# A nanobody against ribonuclease P protein component 4

The target is ribonuclease P protein component 4 from Candidatus Aenigmatarchaeota archaeon: MSEHFFPSVESIREIAQERMRILFNLAREEFHKNPKRARRYVELIRKISMKNKVRIPLEIRRFICRKCNSLLVPASTLRVRVKEKKYVVYQCLNCGFKRRFQIKTKQKS

The starting nanobody, numbered sequentially along its chain: QVQLVESGGGLVQAGGSLRLSCAASGSIFFLLDMGWYRQAPGKQRELVATIAIFAPTKYADSVKGRFTISRDNAKNTVYLQMNSLKPEDTAVYYCRHTLHSDDGSLDYWGQGTQVTVSS

Predicted complex (target, then binder):
Amino acid sequence: MSEHFFPSVESIREIAQERMRILFNLAREEFHKNPKRARRYVELIRKISMKNKVRIPLEIRRFICRKCNSLLVPASTLRVRVKEKKYVVYQCLNCGFKRRFQIKTKQKS
Amino acid sequence: QVQLVESGGGLVQAGGSLRLSCAASGSIFFLLDMGWYRQAPGKQRELVATIAIFAPTKYADSVKGRFTISRDNAKNTVYLQMNSLKPEDTAVYYCRHTLHSDDGSLDYWGQGTQVTVSS
Repeated sequence: MSEHFFPSVESIREIAQERMRILFNLAREEFHKNPKRARRYVELIRKISMKNKVRIPLEIRRFICRKCNSLLVPASTLRVRVKEKKYVVYQCLNCGFKRRFQIKTKQKS
Repeated sequence: QVQLVESGGGLVQAGGSLRLSCAASGSIFFLLDMGWYRQAPGKQRELVATIAIFAPTKYADSVKGRFTISRDNAKNTVYLQMNSLKPEDTAVYYCRHTLHSDDGSLDYWGQGTQVTVSS
């Protein structure tokens, strides 16, 4: 027996994010052999995100340059700096775009 | 500051299994390479397994095929599944997280959890 449902917003989001994870793994595997193909996988991740209006999962998003679509690979296309032990700064070495991430523990409530 | 909390250690008979967990607090979990190390009494701390985003998962030869490292990004947790345990696996197991930067690295270590394998 089967049921025919329109997927919920949560199901659409989960499916889209799983597709993005698959593409990210392919990009990682291809980066050293075929960097142009790795970049195409990143472009597809972003297309899926825009088409479905679903944010790219954080664990992927931090390794994609949103300006030039480069896969951000430490010691290759990504420069990582720690500023004043308060921030981590990611810089894309292809286009120079920077992102900052705060180093902090969870606050008490 | 990043805090690491290990769990899952204990006493188990040879041939048994244990699953270690290392929960990381802080917003930078996804920026860190992670690993498990162990130290038996009178021995130097040794690498057991590493998991990284842009490098292959690695295992010490002594644990290959028996141990599996994994991570759950939603829970900010890294795991070590230990199967077919042997008395020589007896050690304190430590979780390590490393934040790499071009001007150096920050290392974070857990407190350790005791694993004892009896014959």

However plausible they look, all structures and binding effects here are predicted, not measured.

## Contacts across the three CDRs

Trial 1 is I28->Y + I53->F. In CDR1, I28 rests on target I103; in CDR2, I53 lies against target F24 and F63. Predicted binding deteriorates relative to the starting template. Y28 only grazes the target and F53 trades target F24 for E59, so the rings may fit less well than the branched side chains.

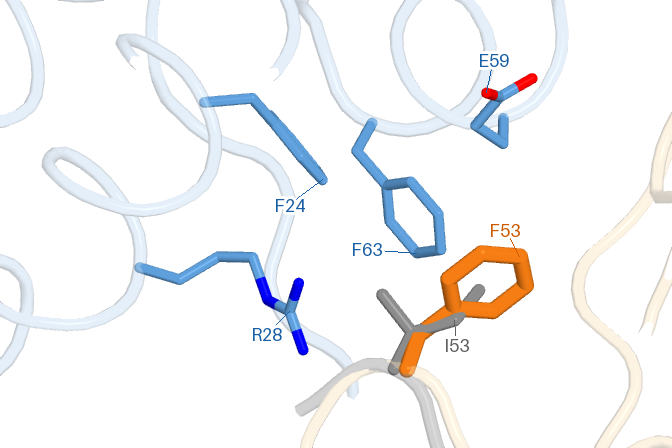
I53->F near target F24, R28, E59 and F63, with the old side chain gray, the new one orange and target residues blue. Dashes in these pictures mark polar contacts in a single prediction; a bond that most other predictions lack is treated as absent in the text.

Trial 2, S27->N, changes a CDR1 serine that hydrogen-bonds to the target's Q102 backbone. It neither helps nor hurts modelled binding, so the template stands. The asparagine also reaches target K104, without evident benefit.

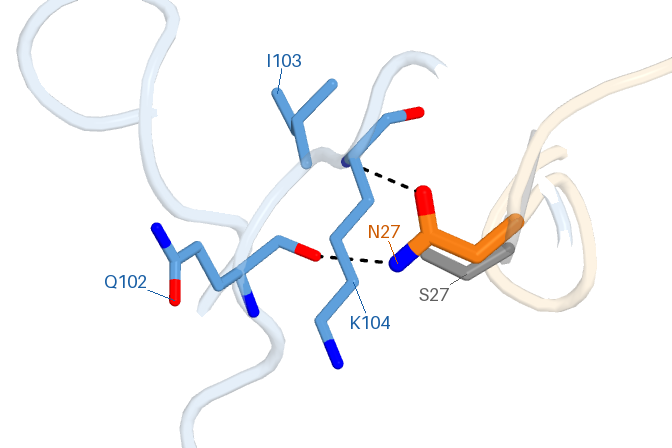
S27->N beside target Q102, I103 and K104.

Trial 3, L106->Q, replaces a CDR3 leucine lying on target V82. The variant ranks below the template for predicted binding. Glutamine nearly loses that contact, and its amide is probably a poor partner for valine.

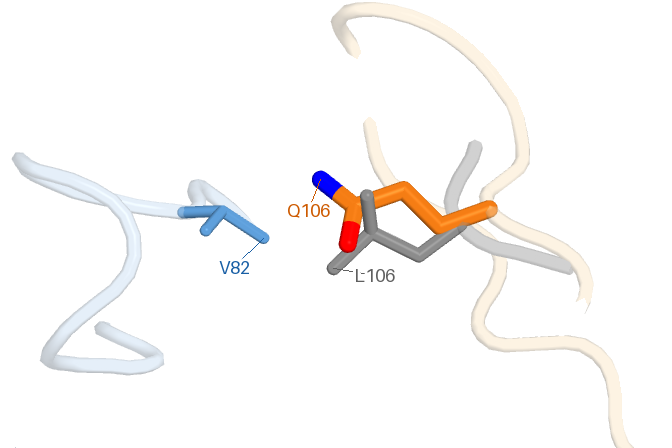
L106->Q beside target V82.

Trial 4 is L31->I + F54->L. CDR1's L31 sits among target R62, V88, Y90 and F101, while CDR2's F54 covers target F24, R28, F63, V73 and P74. The computed effect is a reduction in binding. I31 makes no lasting contact and L54 misses target V73; either could be responsible.

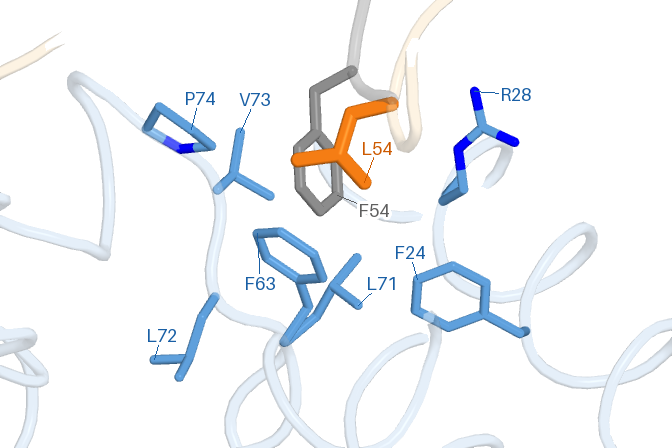
F54->L against the target patch around F24, F63 and V73.

## Binder positions 30 and 31 and the CDR3 tip

Trial 5 is F30->V + S101->G. CDR1's F30 leans on target L58 and E59, and CDR3's S101 on target V80 and R81. The pair is estimated to boost binding and becomes the template. Valine keeps both partners with less bulk, and binder D102 gains a hydrogen bond to the target's V80 backbone. Glycine may let CDR3 settle, but the two contributions cannot be separated.

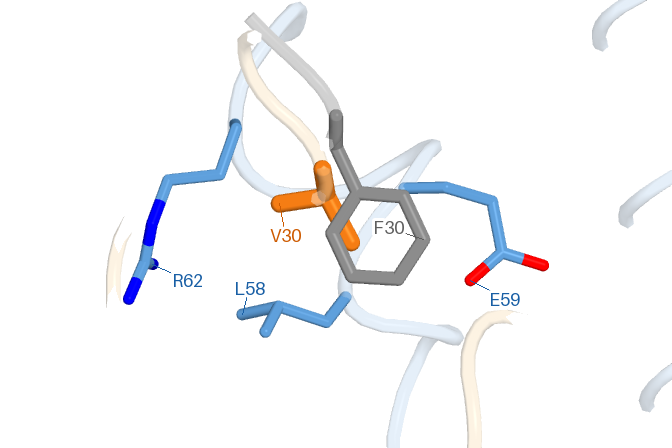
F30->V beside target L58, E59 and R62.

Trial 6, L31->Y, changes the leucine now touching target R62, Y90 and F101. Modelled binding deteriorates. The tyrosine leaves all three for target F63, suggesting that its ring fits the site poorly.

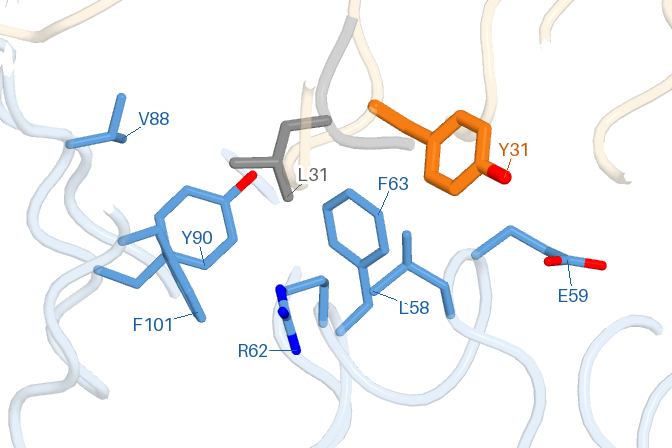
L31->Y near target R62, F63, Y90 and F101.

Trial 7, L31->F, puts a ring without the hydroxyl at the same site. It hurts predicted binding. F31 finds no stable partner, and binder S27 and I28 lose contacts too, so tyrosine's hydroxyl is unlikely to have been the whole problem.

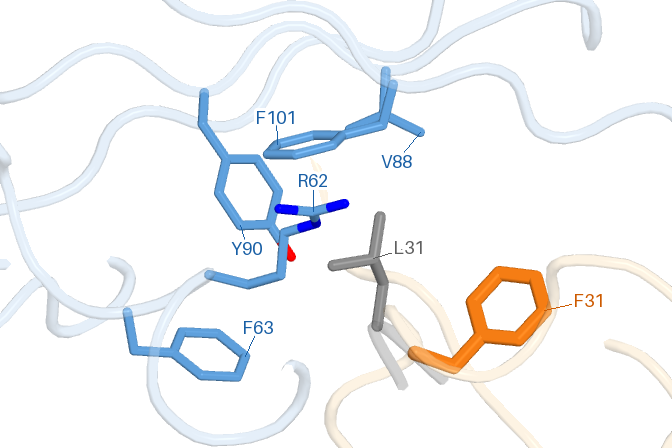
L31->F near target R62, Y90 and F101.

Trial 8 is L31->D + D103->G, changing that leucine and a CDR3 aspartate that touches target R81 and hydrogen-bonds to the target's V82 backbone. The variant ranks higher for computed binding and becomes the template. D31 forms a salt bridge with target R62 and a hydrogen bond with target Y90, while G103 lets go. A short carboxylate can satisfy polar groups that leucine merely covers, which is the likelier explanation, though neither mutation is tested alone.

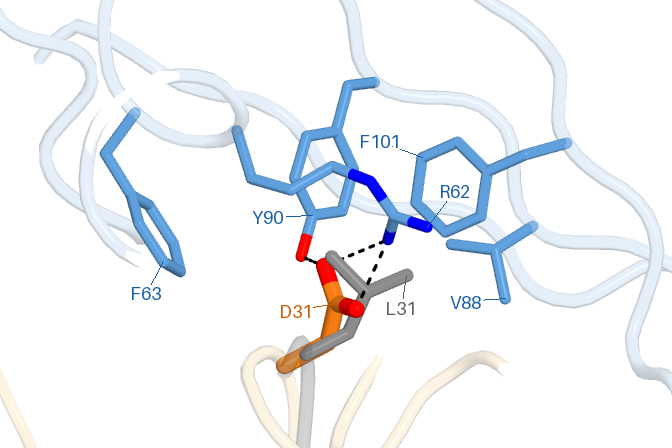
L31->D among target R62, Y90 and F101.

## CDR3 and CDR1 along the target's strands

Trial 9 is G101->H + S105->T, at CDR3 positions that just brush target V80 and V82, respectively. The predicted effect is neutral, and the template stays. H101 contacts both valines, but binder I53, L99 and L106 each lose a contact, perhaps cancelling the gain.

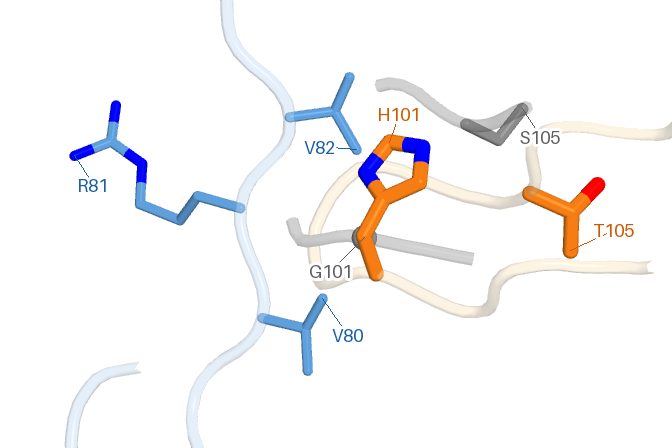
G101->H + S105->T near target V80, R81 and V82.

Trial 10 returns to S27->N, with the serine now bonded to the target backbone at both Q102 and K104. The mutation is estimated to boost binding and joins the template. N27 keeps those bonds, and its backbone adds one to target R62. The contrast with trial 2 suggests that the intervening mutations, perhaps D31 beside that same arginine, position the loop to benefit.

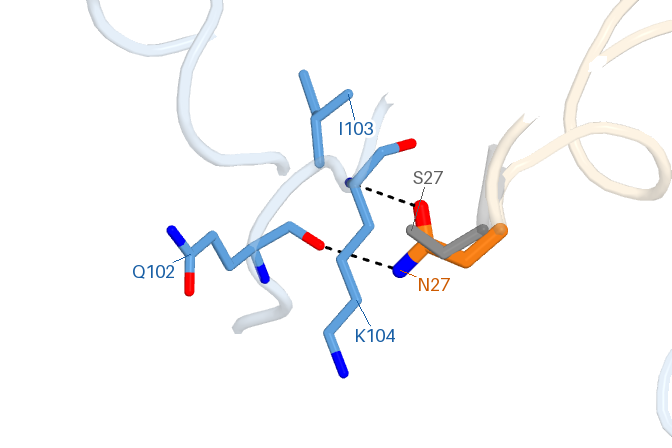
S27->N alongside target Q102, I103 and K104.

Trial 11 is L99->A + L106->F. In CDR3, L99 covers target V80 and V88, and L106 meets target V82, K85 and I103. Predicted binding deteriorates sharply. The complex cannot be modelled reliably, so no contacts can be read; shrinking one hydrophobic anchor while enlarging the other may unseat the loop.

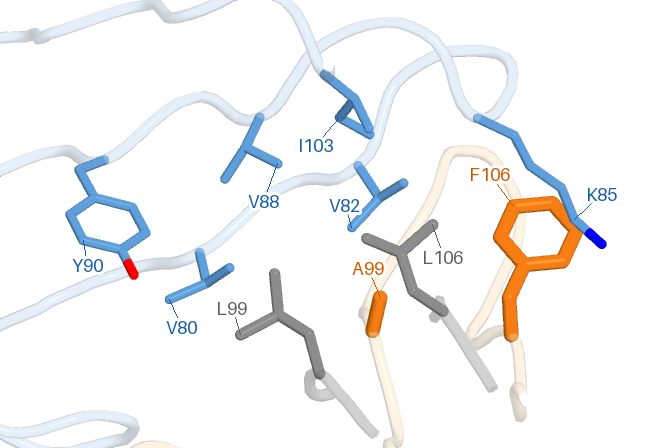
L99->A + L106->F laid onto the template's pose, near target V80, V82, V88 and I103.

Trial 12 is D31->G + G104->N. D31 holds target R62 and Y90 and touches target F101, whereas CDR3's G104 skims target V82. The pair badly hurts modelled binding. G31 gives up the salt bridge and hydrogen bond, and binder N27 loses its bond to target R62. A new bond from N104 to the target's V82 backbone apparently cannot compensate.

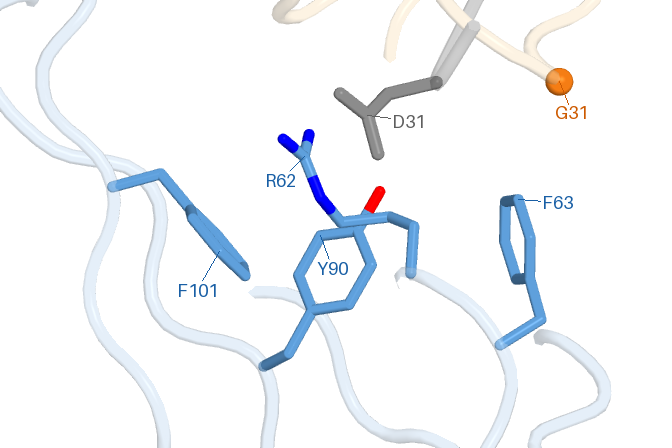
D31->G near target R62, Y90 and F101.

Trial 13, D31->G + D102->N, changes the same aspartate and one in CDR3 that pairs with target R79 and bonds backbone to backbone with target V80. The variant ranks far below the template for predicted binding. N102 keeps the backbone bond and reaches target S76, L78 and L93, but both salt bridges are gone. Two large losses sharing G31 point to D31, without isolating it.

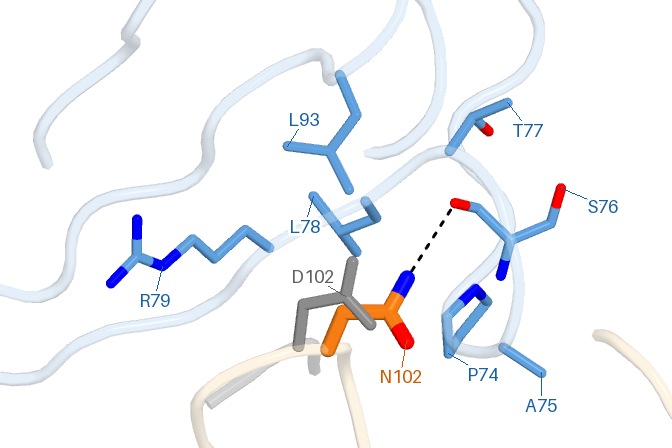
D102->N near target S76, L78, R79 and L93, with the old binder laid onto the new pose.

## The helical face and the flanking loops

Trial 14, V30->W, enlarges the residue on target L58 and E59. The computed effect is a large reduction in binding. Tryptophan keeps the same partners, and only binder D31's contact with target F101 disappears. The contacts hardly explain so large a drop, though crowding against the helix is plausible.

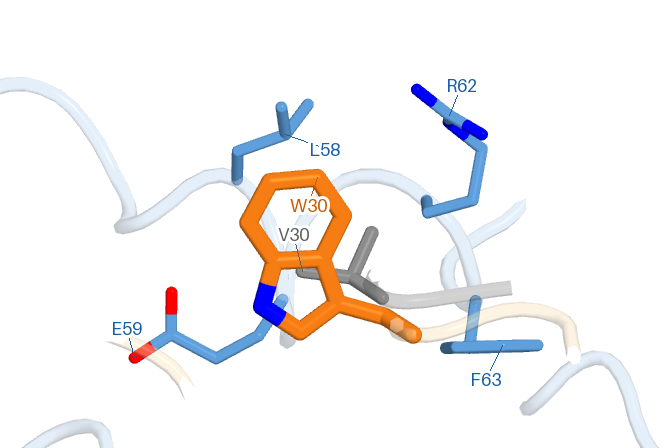
V30->W beside target L58, E59, R62 and F63.

Trial 15 is G26->P + L106->D. CDR1's G26 lies loosely along target K104 to Q107, and L106 sits on target V82, K85 and I103. The pair is estimated to diminish binding greatly. The binder shifts, P26 meets target I103, D106 disengages and N27 loses two hydrogen bonds. Proline may distort CDR1, and a carboxylate probably suits the largely hydrophobic patch poorly.

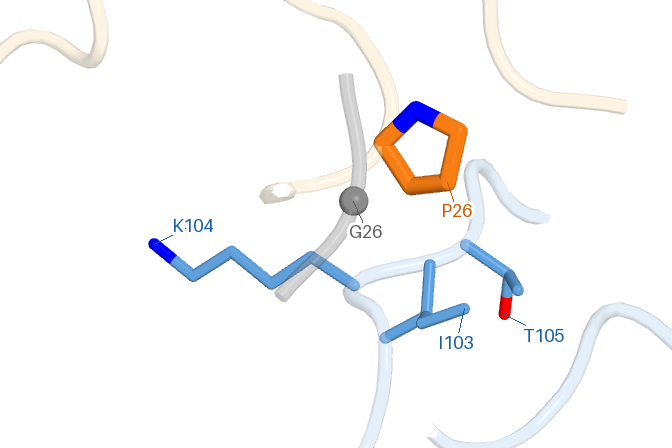
G26->P near target I103, K104 and T105, with the old binder laid onto the new pose.

Trial 16 is N27->S + F54->T. N27 bonds to target R62, Q102 and K104, while F54 spans target R28, F63, L71, V73 and P74. Modelled binding deteriorates markedly. Serine loses the R62 bond and the backbone pairing with K104, and threonine reaches only target F63 and P74. Reversing trial 10 presumably costs something, as may uncovering that broad patch.

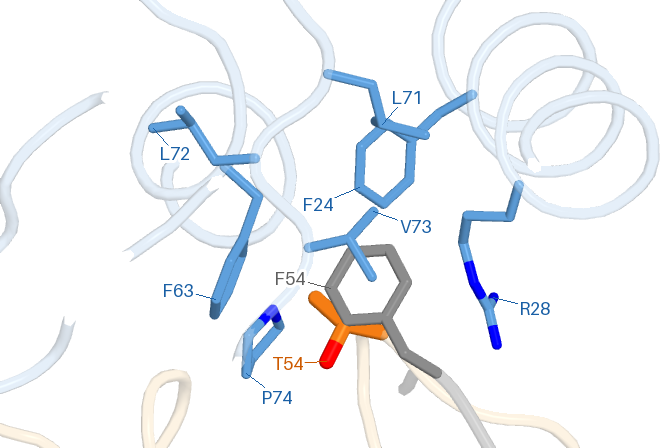
F54->T against the target patch around F63, V73 and P74.

Trial 17 is V30->F + L106->F, replacing the valine on target L58 and E59 and the leucine on target V82, K85 and I103. It severely hurts predicted binding. The rings keep most of those partners, but binder N27's backbone pairing with target K104 and D102's salt bridge to target R79 break. The extra bulk may displace both loops.

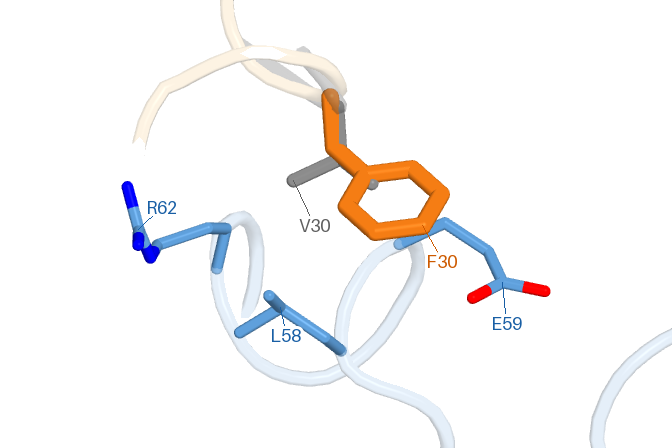
V30->F beside target L58, E59 and R62.

Trial 18 is D31->W + F54->M, changing the partner of target R62 and Y90 and the ring over target F63 and V73. The variant ranks far lower for computed binding. Methionine covers much the same patch, and tryptophan contacts target R62, Y90 and F101 without the salt bridge or hydrogen bond. Filling this site seems no substitute for matching its polar groups.

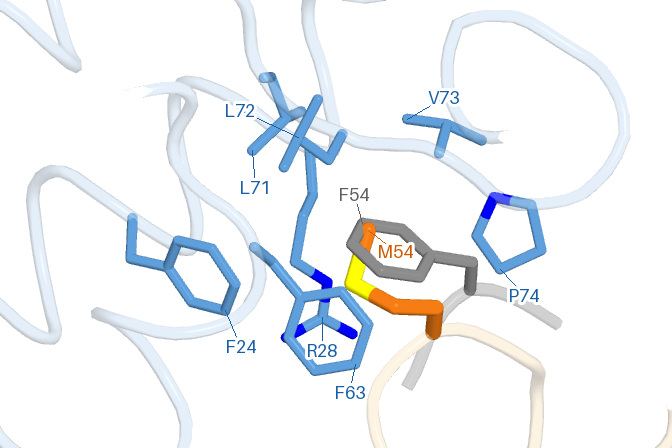
F54->M against the target patch around F24, F63 and V73.

## The complete interface

The best design is the template from trial 10, carrying S27->N + F30->V + L31->D + S101->G + D103->G. It is predicted to bind far better than the starting nanobody, with a confidently modelled interface.

Its sequence: QVQLVESGGGLVQAGGSLRLSCAASGNIFVDLDMGWYRQAPGKQRELVATIAIFAPTKYADSVKGRFTISRDNAKNTVYLQMNSLKPEDTAVYYCRHTLHGDGGSLDYWGQGTQVTVSS

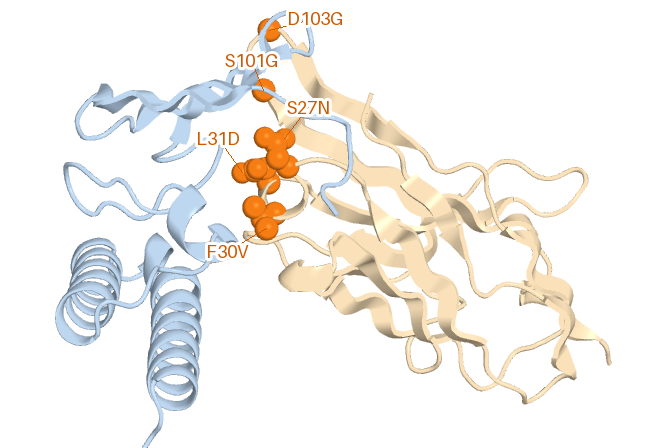
The final complex, with the target pale blue, the binder pale orange and side chains that differ from the start as orange spheres.

The predictions favor a short acidic side chain at binder position 31, facing target R62 and Y90. With it in place, they favor asparagine at 27, bonded along the target's Q102 to K104 backbone, and they prefer a compact valine at 30 against target L58 and E59. Binder I28 lies on target F101 and I103, I53 and F54 cover the patch around target F63, and leucines 99 and 106 meet the target's strand valines. D102 supplies a second salt bridge, to target R79. Of these five hydrophobic residues and D102, only L106 is tested alone, so the case for keeping the others is less direct.

The predictions argue against aromatic bulk at binder positions 30 and 31, glycine at 31, a smaller residue at 54, and polar or aromatic replacements at 106.